How can an antibody grip a surface where acidic and basic side chains lie among tyrosines, small polar residues and exposed loop backbone? Each charge or polar group it covers gives up water and needs a suitable partner in return. That is the problem posed by this site on a pectate lyase domain-containing protein from Actinomycetes.

Target sequence: MDDQRHRAHLTIHHNWLYRNNSRNPSTGNVANAHLYNNYLQSITGYGNYARGATKMVLENSYFDGVKDPYYRDDAAQLRESGSIVVNSTGQRETGGSAFDPRSFYAYTLDPAADVPNLVRTYSGPQANIGR

The binder is an antibody Fv, with heavy (HC) and light (LC) variable domains each numbered sequentially.

Starting design: VH: EVKLQESGPSLVKPSQTLSLTCSVTGDTSLVNFLSWIRQFPGNRLEYMGFVSYRGVTHYNPSLKSRISITRDTSKNQYYLDLNSVTTEDTAVYYCANNGYDYWGQGTTVTVSS VL: DIELTQSPATLSVTPGNSVSISCRASQSIDPEFFIKKSFWYQQKSHESPRLLIKYGKKLQSGIPSRFSGSGSGTDFTLSINSVETEDLAVYFCQQDYENDITFGGGTKLEIK

Co-folded model of the target and the binder:
Amino acid sequence: MDDQRHRAHLTIHHNWLYRNNSRNPSTGNVANAHLYNNYLQSITGYGNYARGATKMVLENSYFDGVKDPYYRDDAAQLRESGSIVVNSTGQRETGGSAFDPRSFYAYTLDPAADVPNLVRTYSGPQANIGR
Amino acid sequence: EVKLQESGPSLVKPSQTLSLTCSVTGDTSLVNFLSWIRQFPGNRLEYMGFVSYRGVTHYNPSLKSRISITRDTSKNQYYLDLNSVTTEDTAVYYCANNGYDYWGQGTTVTVSS
Amino acid sequence: DIELTQSPATLSVTPGNSVSISCRASQSIDPEFFIKKSFWYQQKSHESPRLLIKYGKKLQSGIPSRFSGSGSGTDFTLSINSVETEDLAVYFCQQDYENDITFGGGTKLEIK
């Protein structure tokens, strides 16, 4: 029997996504996705979208001016906590318990309020996944 | 709650620029992306474009050469300019938020000599 | 452009009966993604459109529960169970796949 903790995991953190039509990230090909401390700014499409049967944990991210900050396919799970959403009135759909990232690794969450400064200071704008 | 209201001329001559204003009052945080949508005689609806609070724009490709959507956040106003109008631009013009749960009442614009 | 073909163009119904209005996209790139970007509107004479359903099936506040939305593949549907006389209106579908925003041609619901 395979250990699900070792299959198709994606972790994205402290990433700056700026003035993109979408997409960020779309996770249809992974079992577990952990997104935390990301800064999404001026997105005319969607921020974080849990596709297929993906389990997504979204933590302590900052959404500013994102048309659809986060949502899921009906078969996917998306658990969100600790994020700040401003200037964004589109989809914020969650559902299911997803998974516990601490069963796979230790990590530190920065407060969402600090994320814009942290990400701008130590990275540049990116059109896609990084860091 | 938020209220959107269109204003501008009701009659514009062919080849001129149609200029409309959408005024937003109430809880303006409910309007982050402001869209312009028009309705032709015969009821067909057409999306024209949007602008975000941050100034990011998107335009319907069929209008892209003629359209400009701007805003003045200090006045909570959004503007539509449509250049080189013809009689086919005769329509009711609406503004709406990106969730589409708030629409203005619409303003009728006739393009005629 | 993703065209939406809405059918029928006109419905005539006796109050108390149920109806369905169909909206079909010219293409479907991803049925679940597409339905999450779909909307239904009611427009009464001399009024602006009123949002009934967004994201395929989310009923808006203040809209009677006799209205519902569903979808599969290239098709999505507005259903009205037990039509009432105040439901006289034109109904529109809309999609917002990657900001390629288009509307259906409308369905006029008439009361017999």
């Amino acid at each position: 029997m395979d250990d699900q903790r070792h299959r198709a995991h994606l972790t994205i953190h402290h990433n700056w996504l700026y003035r993109n039509n979408s997409r960020n990230p779309s996770t249809g090909n992974v079992a577990n996705a952990h997104l935390y401390n990301n800064y999404l700014q001026s997105i005319t499409g969607y921020g974080n979208y849990a596709r297929g049967a993906t389990k997504m944990v979204l933590e302590n991210s900052y959404f500013d001016g994102v048309k659809d900050p986060y949502y899921r396919d009906d078969a996917a799970q998306l658990r969100e906590s600790g994020s700040i959403v401003v200037n964004s009135t589109g989809q914020r759909e969650t559902g299911g318990s997803a998974f516990d990232p601490r069963s796979f690794y230790a990590y530190t969450l920065d407060p969402a309020a600090d994320v814009p400064n942290l990400v701008r200071t130590y990275s540049g704008p990116q059109a896609n996944i990084g860091r | 709650e938020v209220k959107l209201q269109e204003s501008g001329p009701s009659l514009v001559k062919p080849s001129q620029t149609l200029s409309l204003t959408c005024s937003v009052t109430g809880d303006t945080s409910l309007v982050n992306f402001l869209s312009w949508i028009r309705q032709f005689p015969g009821n067909r609806l057409e999306y024209m474009g949007f602008v975000s609070y941050r100034g990011v724009t998107h335009y319907n490709p069929s209008l892209k050469s003629r359209i400009s959507i701007t805003r003045d956040t200090s006045k909570n106003q959004y503007y539509l300019d449509l250049n080189s109008v013809t009689t086919e631009d005769t329509a009711v013009y609406y503004c709406a938020n990106n969730g589409y749960d708030y629409w203005g009442q619409g303003t009728t614009v006739t393009v005629s000599s | 452009d993703i065209e939406l073909t809405q059918s029928p163009a006109t419905l005539s119904v006796t109050p108390g009966n149920s109806v369905s209005i169909s909206c079909r996209a010219s293409q479907s790139i991803d049925p679940e993604f597409f339905i999450k970007k779909s909307f239904w509107y009611q427009q009464k004479s001399h009024e602006s459109p009123r949002l009934l359903i967004k994201y395929g099936k989310k009923l808006q506040s203040g809209i009677p529960s006799r209205f519902s939305g569903s979808g599969s593949g290239t098709d999505f549907t507005l259903s009205i169970n037990s039509v009432e006389t105040e439901d006289l209106a034109v109904y529109f579908c809309q999609q917002d796949y990657e900001n390629d925003i288009t509307f259906g041609g409308g369905t006029k619901l008439e009361i017999k």

All structures, and all judgments of whether binding rises, falls or holds, are computed rather than measured. Each mutant is made from the best design so far and compared with it.

## Mutant 1

HC Phe50, in CDR-H2, packs against target Thr44. Is HC F50Y, which adds a hydroxyl, bad news for binding?

Result: Yes, predicted binding suffers badly, and Phe50 stays. The mutant cannot be placed reliably on the target, so its contacts are unknown. There may be no room or partner for the hydroxyl.

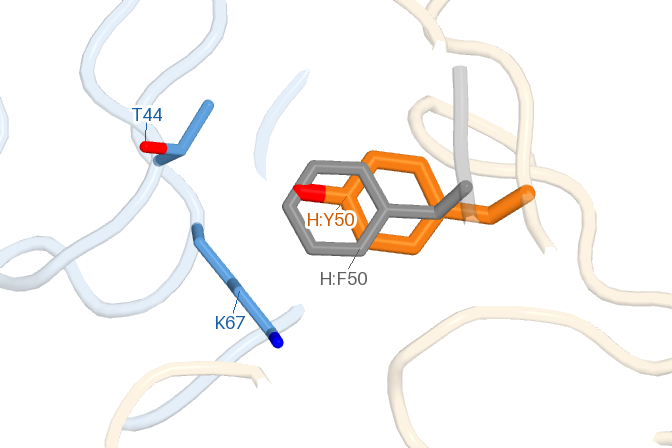
HC F50Y near target Thr44 and Lys67, with the old side chain gray, the new one orange and target residues blue. Only one of the repeated predictions is pictured each time, with dashes for its possible hydrogen bonds; the text goes by what most predictions agree on, which may be fewer bonds.

## Mutant 2

LC Asn99, in CDR-L3, hydrogen-bonds to target Lys67 and the backbone of Thr44. Would LC N99T be worth keeping?

Result: No, predicted binding declines. The model gives no dependable binding position, but the shorter, branched threonine probably cannot bridge both partners as the amide does.

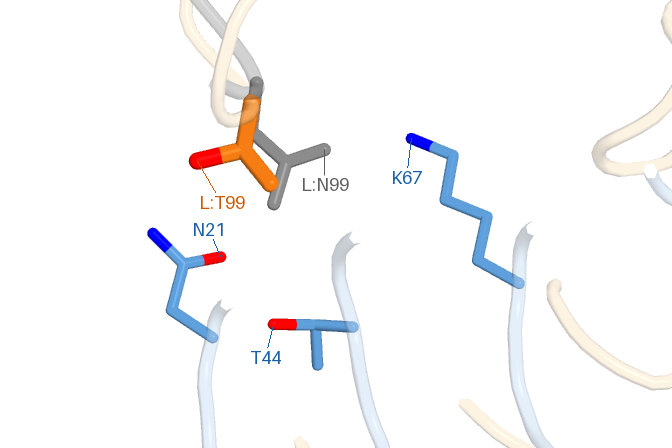
LC N99T with target Asn21, Thr44 and Lys67.

## Mutant 3

In CDR-H2, HC Ser52 has no consistent target contact, while HC Arg54 forms a salt bridge with target Asp64. Does HC S52T/R54Y outperform the best design so far?

Result: Yes, it is predicted to bind better, and both substitutions are carried forward. Tyr54 hydrogen-bonds to Asp64 and packs against it, while Thr52 grazes target Thr44. Contacts of HC Phe33 with target Val66 and HC Val56 with Thr44 drop out. A ring offering both packing and a hydrogen bond may suit Asp64 better than a flexible charge, though neither substitution can be credited alone.

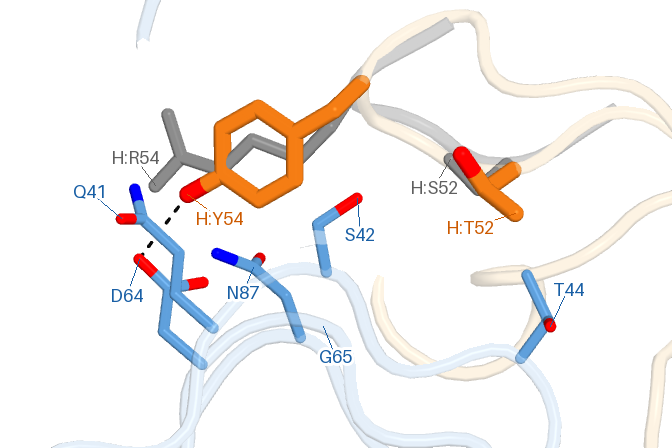
HC S52T/R54Y with target Ser42, Thr44 and Asp64.

## Mutant 4

In the current model, LC Asn99 hydrogen-bonds to target Asn21 as well as Lys67 and the Thr44 backbone. Does LC N99Y spell trouble for binding?

Result: Yes, predicted binding falls sharply, and the mutant's placement is uncertain. With both threonine and tyrosine faring worse, the position seems to need asparagine's particular reach and its ability to donate and accept hydrogen bonds.

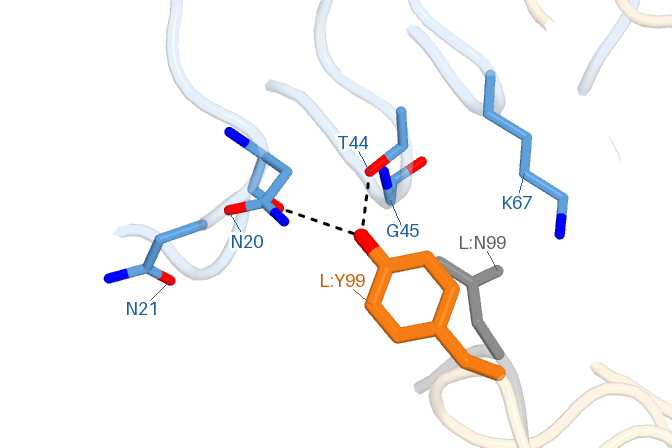
LC N99Y with target Asn21, Thr44 and Lys67.

## Mutant 5

LC Asp30, in CDR-L1, forms a salt bridge with target Arg51, and LC Tyr55, in CDR-L2, packs against target Gln91. Would LC D30Y/Y55W be worth adopting?

Result: Not especially; predicted binding barely changes, and neither substitution is kept. Tyr30 trades the salt bridge for hydrogen bonds to target Asp73 and the Gly52 backbone, and also packs on Asp73. Trp55 covers Gly90 and Gln91. The new contacts may only repay what is lost, or the two substitutions may offset each other.

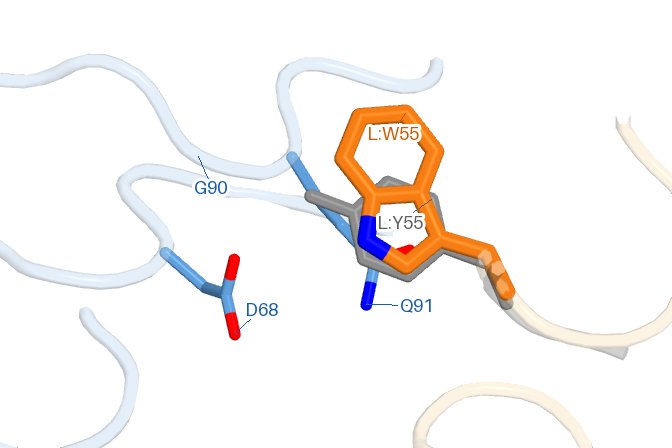
LC Y55W with target Asp68, Gly90 and Gln91.

## Mutant 6

LC Phe33, in CDR-L1, lies against target Tyr46 and Tyr49, and its backbone hydrogen-bonds to Tyr49. Does LC F33Y bind better than the best design so far?

Result: Yes, it is predicted to, and Tyr33 is carried forward. The ring still packs against both tyrosines, but the backbone bond is no longer seen and no new bond appears. The contacts do not explain the gain.

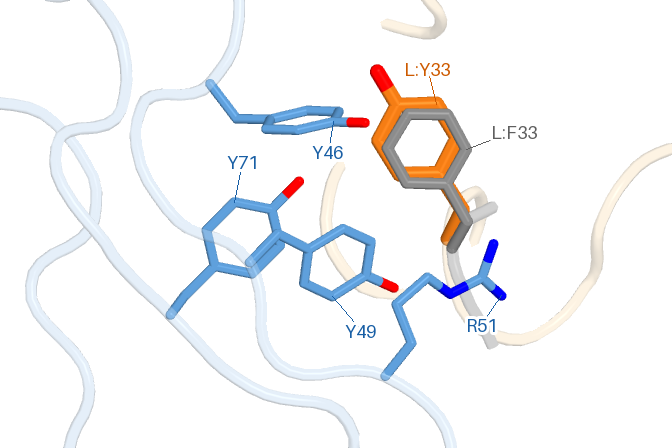
LC F33Y with target Tyr46, Tyr49, Arg51 and Tyr71.

## Mutant 7

HC Asn98, in CDR-H3, packs against target Lys67 and hydrogen-bonds to its backbone. LC Tyr55 now does the same with target Gln91. Is HC N98L/LC Y55L bad news for binding?

Result: Yes, predicted binding suffers greatly. Leu98 makes no lasting contact, Leu55 keeps only the packing on Gln91, and HC Asn32 loses touch with target Ser88. Leucine's side chain cannot hydrogen-bond, which probably suits these polar loops poorly, but each substitution's share is unknown.

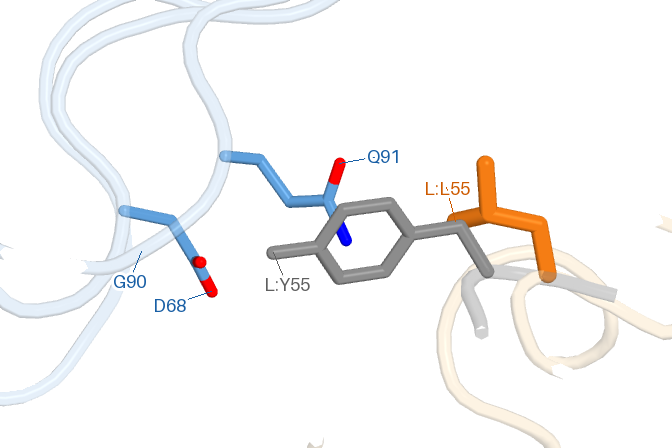
LC Y55L with target Asp68, Gly90 and Gln91.

## Mutant 8

LC Tyr33 packs against target Tyr46 and Tyr49. If LC Y33W enlarges the ring, is the change worth keeping?

Result: No, predicted binding declines. Trp33 keeps both contacts and reaches target Arg51. Its neighbor LC Glu32 gains a hydrogen bond to the backbone of target Asp74 but also approaches that residue's negative charge. The larger ring may shift the loop unfavorably despite touching more of the target.

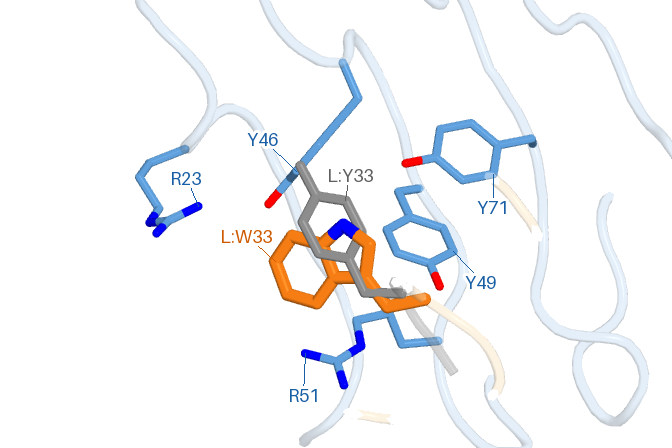
LC Y33W with target Tyr46, Tyr49 and Arg51.

## Mutant 9

HC Phe33, in CDR-H1, nestles against target Thr44, Gly65, Val66 and Lys67. Does HC F33Y outperform the best design so far?

Result: No, it is predicted to underperform. Tyr33 hydrogen-bonds to the backbones of target Ile43, Gly65 and Lys67, but no longer packs on Gly65 or Val66. LC Glu32 also nears the like charge of target Asp74. The new bonds may not repay the cost of burying a hydroxyl and disturbing a close fit.

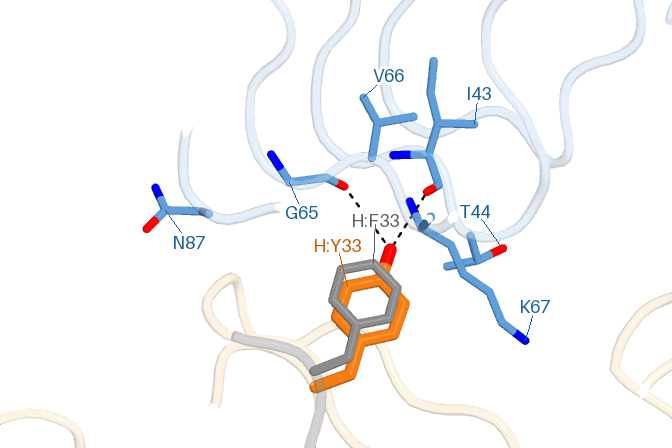
HC F33Y with target Ile43, Thr44, Gly65, Val66 and Lys67.

## Mutant 10

HC Asn98 touches target Lys67 and hydrogen-bonds to its backbone. Does introducing a charge with HC N98E hurt binding?

Result: No, the prediction is neutral, and Asn98 stays. Glu98 still packs on Lys67 and replaces the old bond with side-chain and backbone hydrogen bonds to target Thr89. It also lies near target Asp68, where repulsion may cancel any benefit.

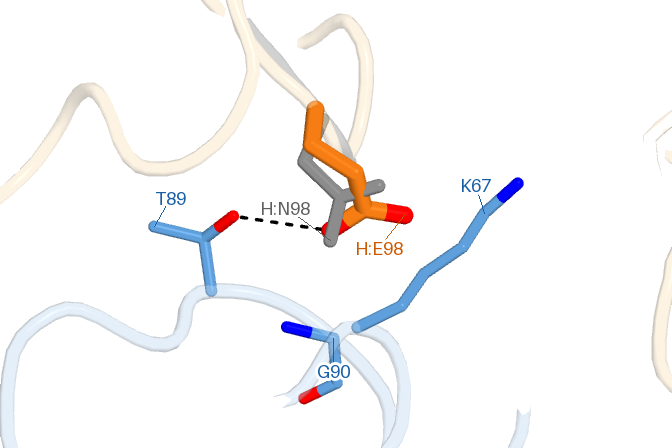
HC N98E with target Lys67, Thr89 and Gly90.

## Mutant 11

LC Lys36, in CDR-L1, forms salt bridges with target Asp74 and Glu93, packs on Tyr71 and hydrogen-bonds to the Arg72 backbone. Its own backbone bonds to Gln91. Would LC K36A be worth keeping?

Result: No, predicted binding drops steeply. Ala36 retains only the backbone bond, although LC Tyr33 picks up contact with Tyr71. Lysine appears to do two jobs that a methyl group cannot: its hydrocarbon stem lies against the ring, and its charged tip serves three oxygen-bearing partners.

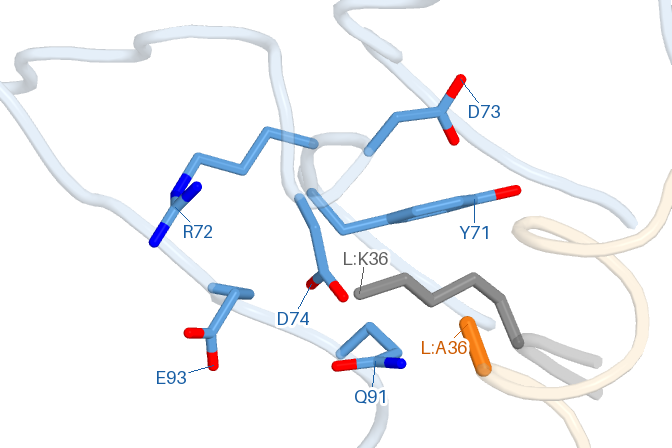
LC K36A with target Tyr71, Arg72, Asp74, Gln91 and Glu93.

## Mutant 12

HC Thr52 brushes target Thr44, and HC Tyr53 packs against target Asn87. Does HC T52V/Y53S beat the best design so far?

Result: No, it is predicted to bind less well. Val52 and Ser53 only skim target Gly65 and Ser42, respectively, and HC Asn32 loses contact with target Ser88. Losing the ring against Asn87 is a plausible cause, but removing the threonine hydroxyl could matter too.

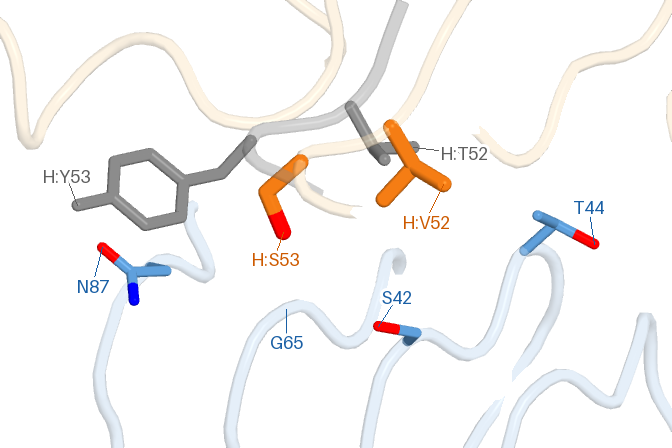
HC T52V/Y53S with target Ser42, Thr44, Gly65 and Asn87.

## Mutant 13

LC Tyr55 packs against target Gln91 and hydrogen-bonds to its backbone. Is LC Y55F, which removes the hydroxyl, bad news for binding?

Result: Yes, predicted binding suffers. Phe55 keeps the packing but loses the bond. A ring with a polar group may suit this spot, which would also fit the earlier tryptophan and leucine mutants. The bond is absent from some models containing Tyr55, however, so it may not be the whole explanation.

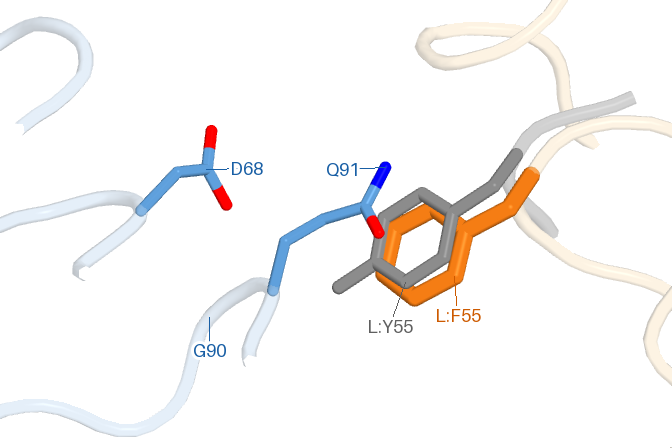
LC Y55F with target Asp68, Gly90 and Gln91.

## Mutant 14

HC Gly99, in CDR-H3, makes only glancing contact with target Thr89. Would HC G99Q be worth adopting?

Result: Probably not; predicted binding seems to decline, though the call is uncertain. Gln99 packs on target Thr89 and Gly90, and HC Asn98 gains a hydrogen bond to Thr89, while LC Tyr55 loses its bond to target Gln91. Confining a long, flexible polar side chain may cost more than its packing returns.

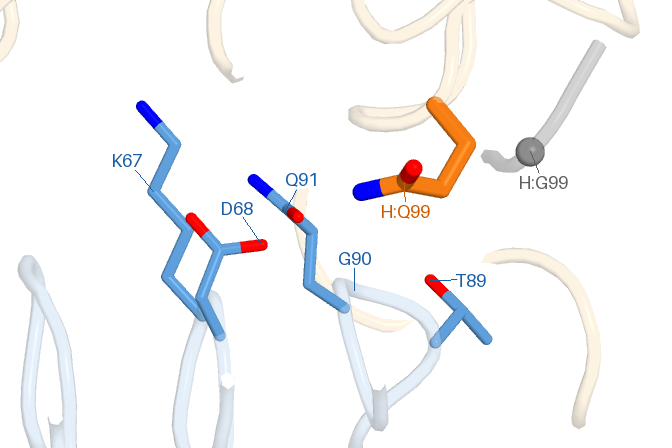
HC G99Q with target Thr89, Gly90 and Gln91.

## Mutant 15

HC Gly99, just touching target Thr89, leaves the loop backbone free to flex. Does HC G99P outperform the best design so far?

Result: Yes, it is predicted to bind better, and Pro99 is carried forward. It packs on Thr89, and the backbone of HC Asn98 gains a hydrogen bond to that residue. The gain comes despite LC Tyr55 losing its bond to target Gln91 and HC Asn32 its contact with Ser88. Unlike glutamine, proline may add packing while holding the loop in a suitable shape.

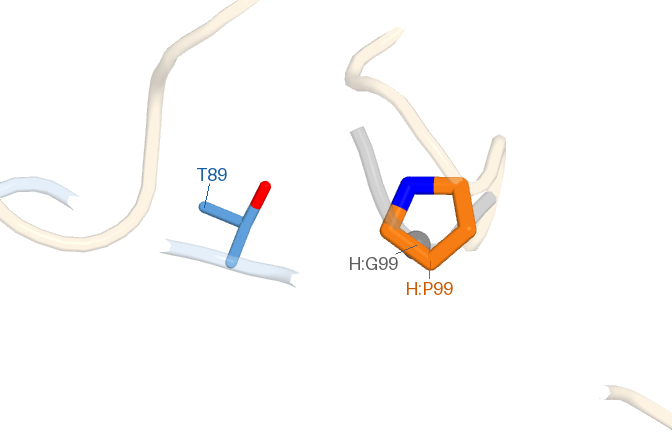
HC G99P with target Thr89.

## Mutant 16

HC Tyr54 packs on target Ser42 and Asp64, hydrogen-bonds to Asp64, and bonds through its backbone to Arg19. LC Lys57, in CDR-L2, forms a salt bridge with target Asp74. Does HC Y54L/LC K57M spell trouble for binding?

Result: Yes, predicted binding weakens, and neither substitution is kept. Leu54 retains only the Ser42 contact, and Met57 has no regular partner. Each substitution takes a polar partner from a target aspartate, so either or both could be responsible.

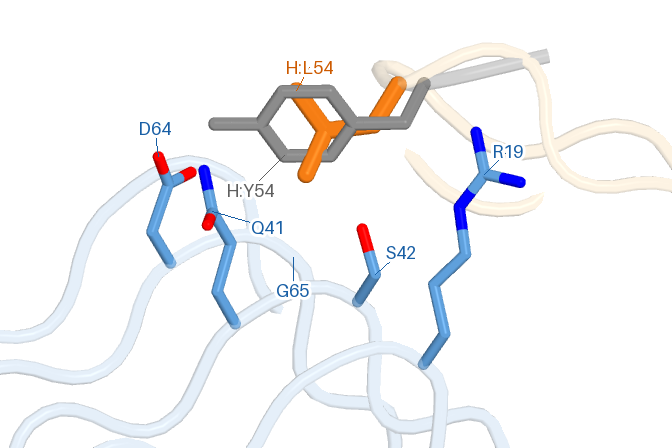
HC Y54L with target Arg19, Ser42 and Asp64.

## What this target wants

The best design overall is mutant 15, carrying HC S52T/R54Y/G99P and LC F33Y. It is predicted to bind far better than the starting design, with a confidently modelled interface.

Final design: VH: EVKLQESGPSLVKPSQTLSLTCSVTGDTSLVNFLSWIRQFPGNRLEYMGFVTYYGVTHYNPSLKSRISITRDTSKNQYYLDLNSVTTEDTAVYYCANNPYDYWGQGTTVTVSS VL: DIELTQSPATLSVTPGNSVSISCRASQSIDPEYFIKKSFWYQQKSHESPRLLIKYGKKLQSGIPSRFSGSGSGTDFTLSINSVETEDLAVYFCQQDYENDITFGGGTKLEIK

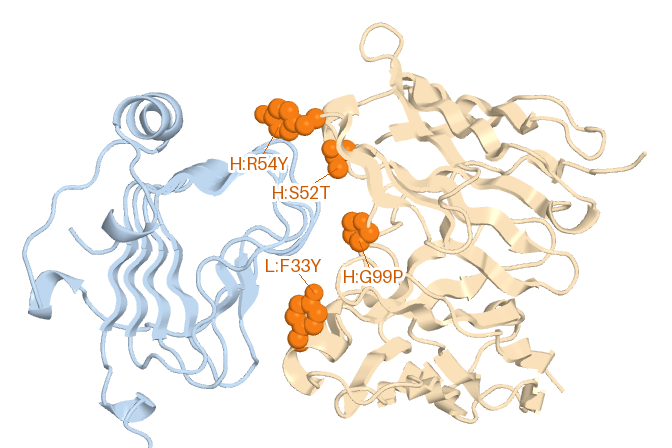
The whole final complex, with the target pale blue, the binder pale orange and side chains that differ from the start as orange spheres.

The predictions favor lysine at LC 36, between target Asp74 and Glu93, and asparagine at LC 99, linking target Thr44 and Lys67. Further salt bridges join LC Asp30, Lys37, Lys57, Asp96 and Glu98 to target Arg51, Asp68, Asp74, Lys67 and Arg23, respectively, though none is tested alone.

The preferred ring depends on its surroundings. Phenylalanine is favored at HC 33 and HC 50, around target Thr44. Tyrosine is favored at LC 33, against target Tyr46 and Tyr49, at LC 55, against Gln91, and, together with HC Thr52, at HC 54, facing Asp64. Beside target Thr89, the predictions favor rigid proline at HC 99 and accept either asparagine or glutamate at HC 98.

They weigh against adding hydroxyls to the two HC phenylalanines, enlarging LC 33 to tryptophan, and replacing hydrogen-bonding or charged side chains with nonpolar ones. Extra contacts alone are no guarantee of better predicted binding.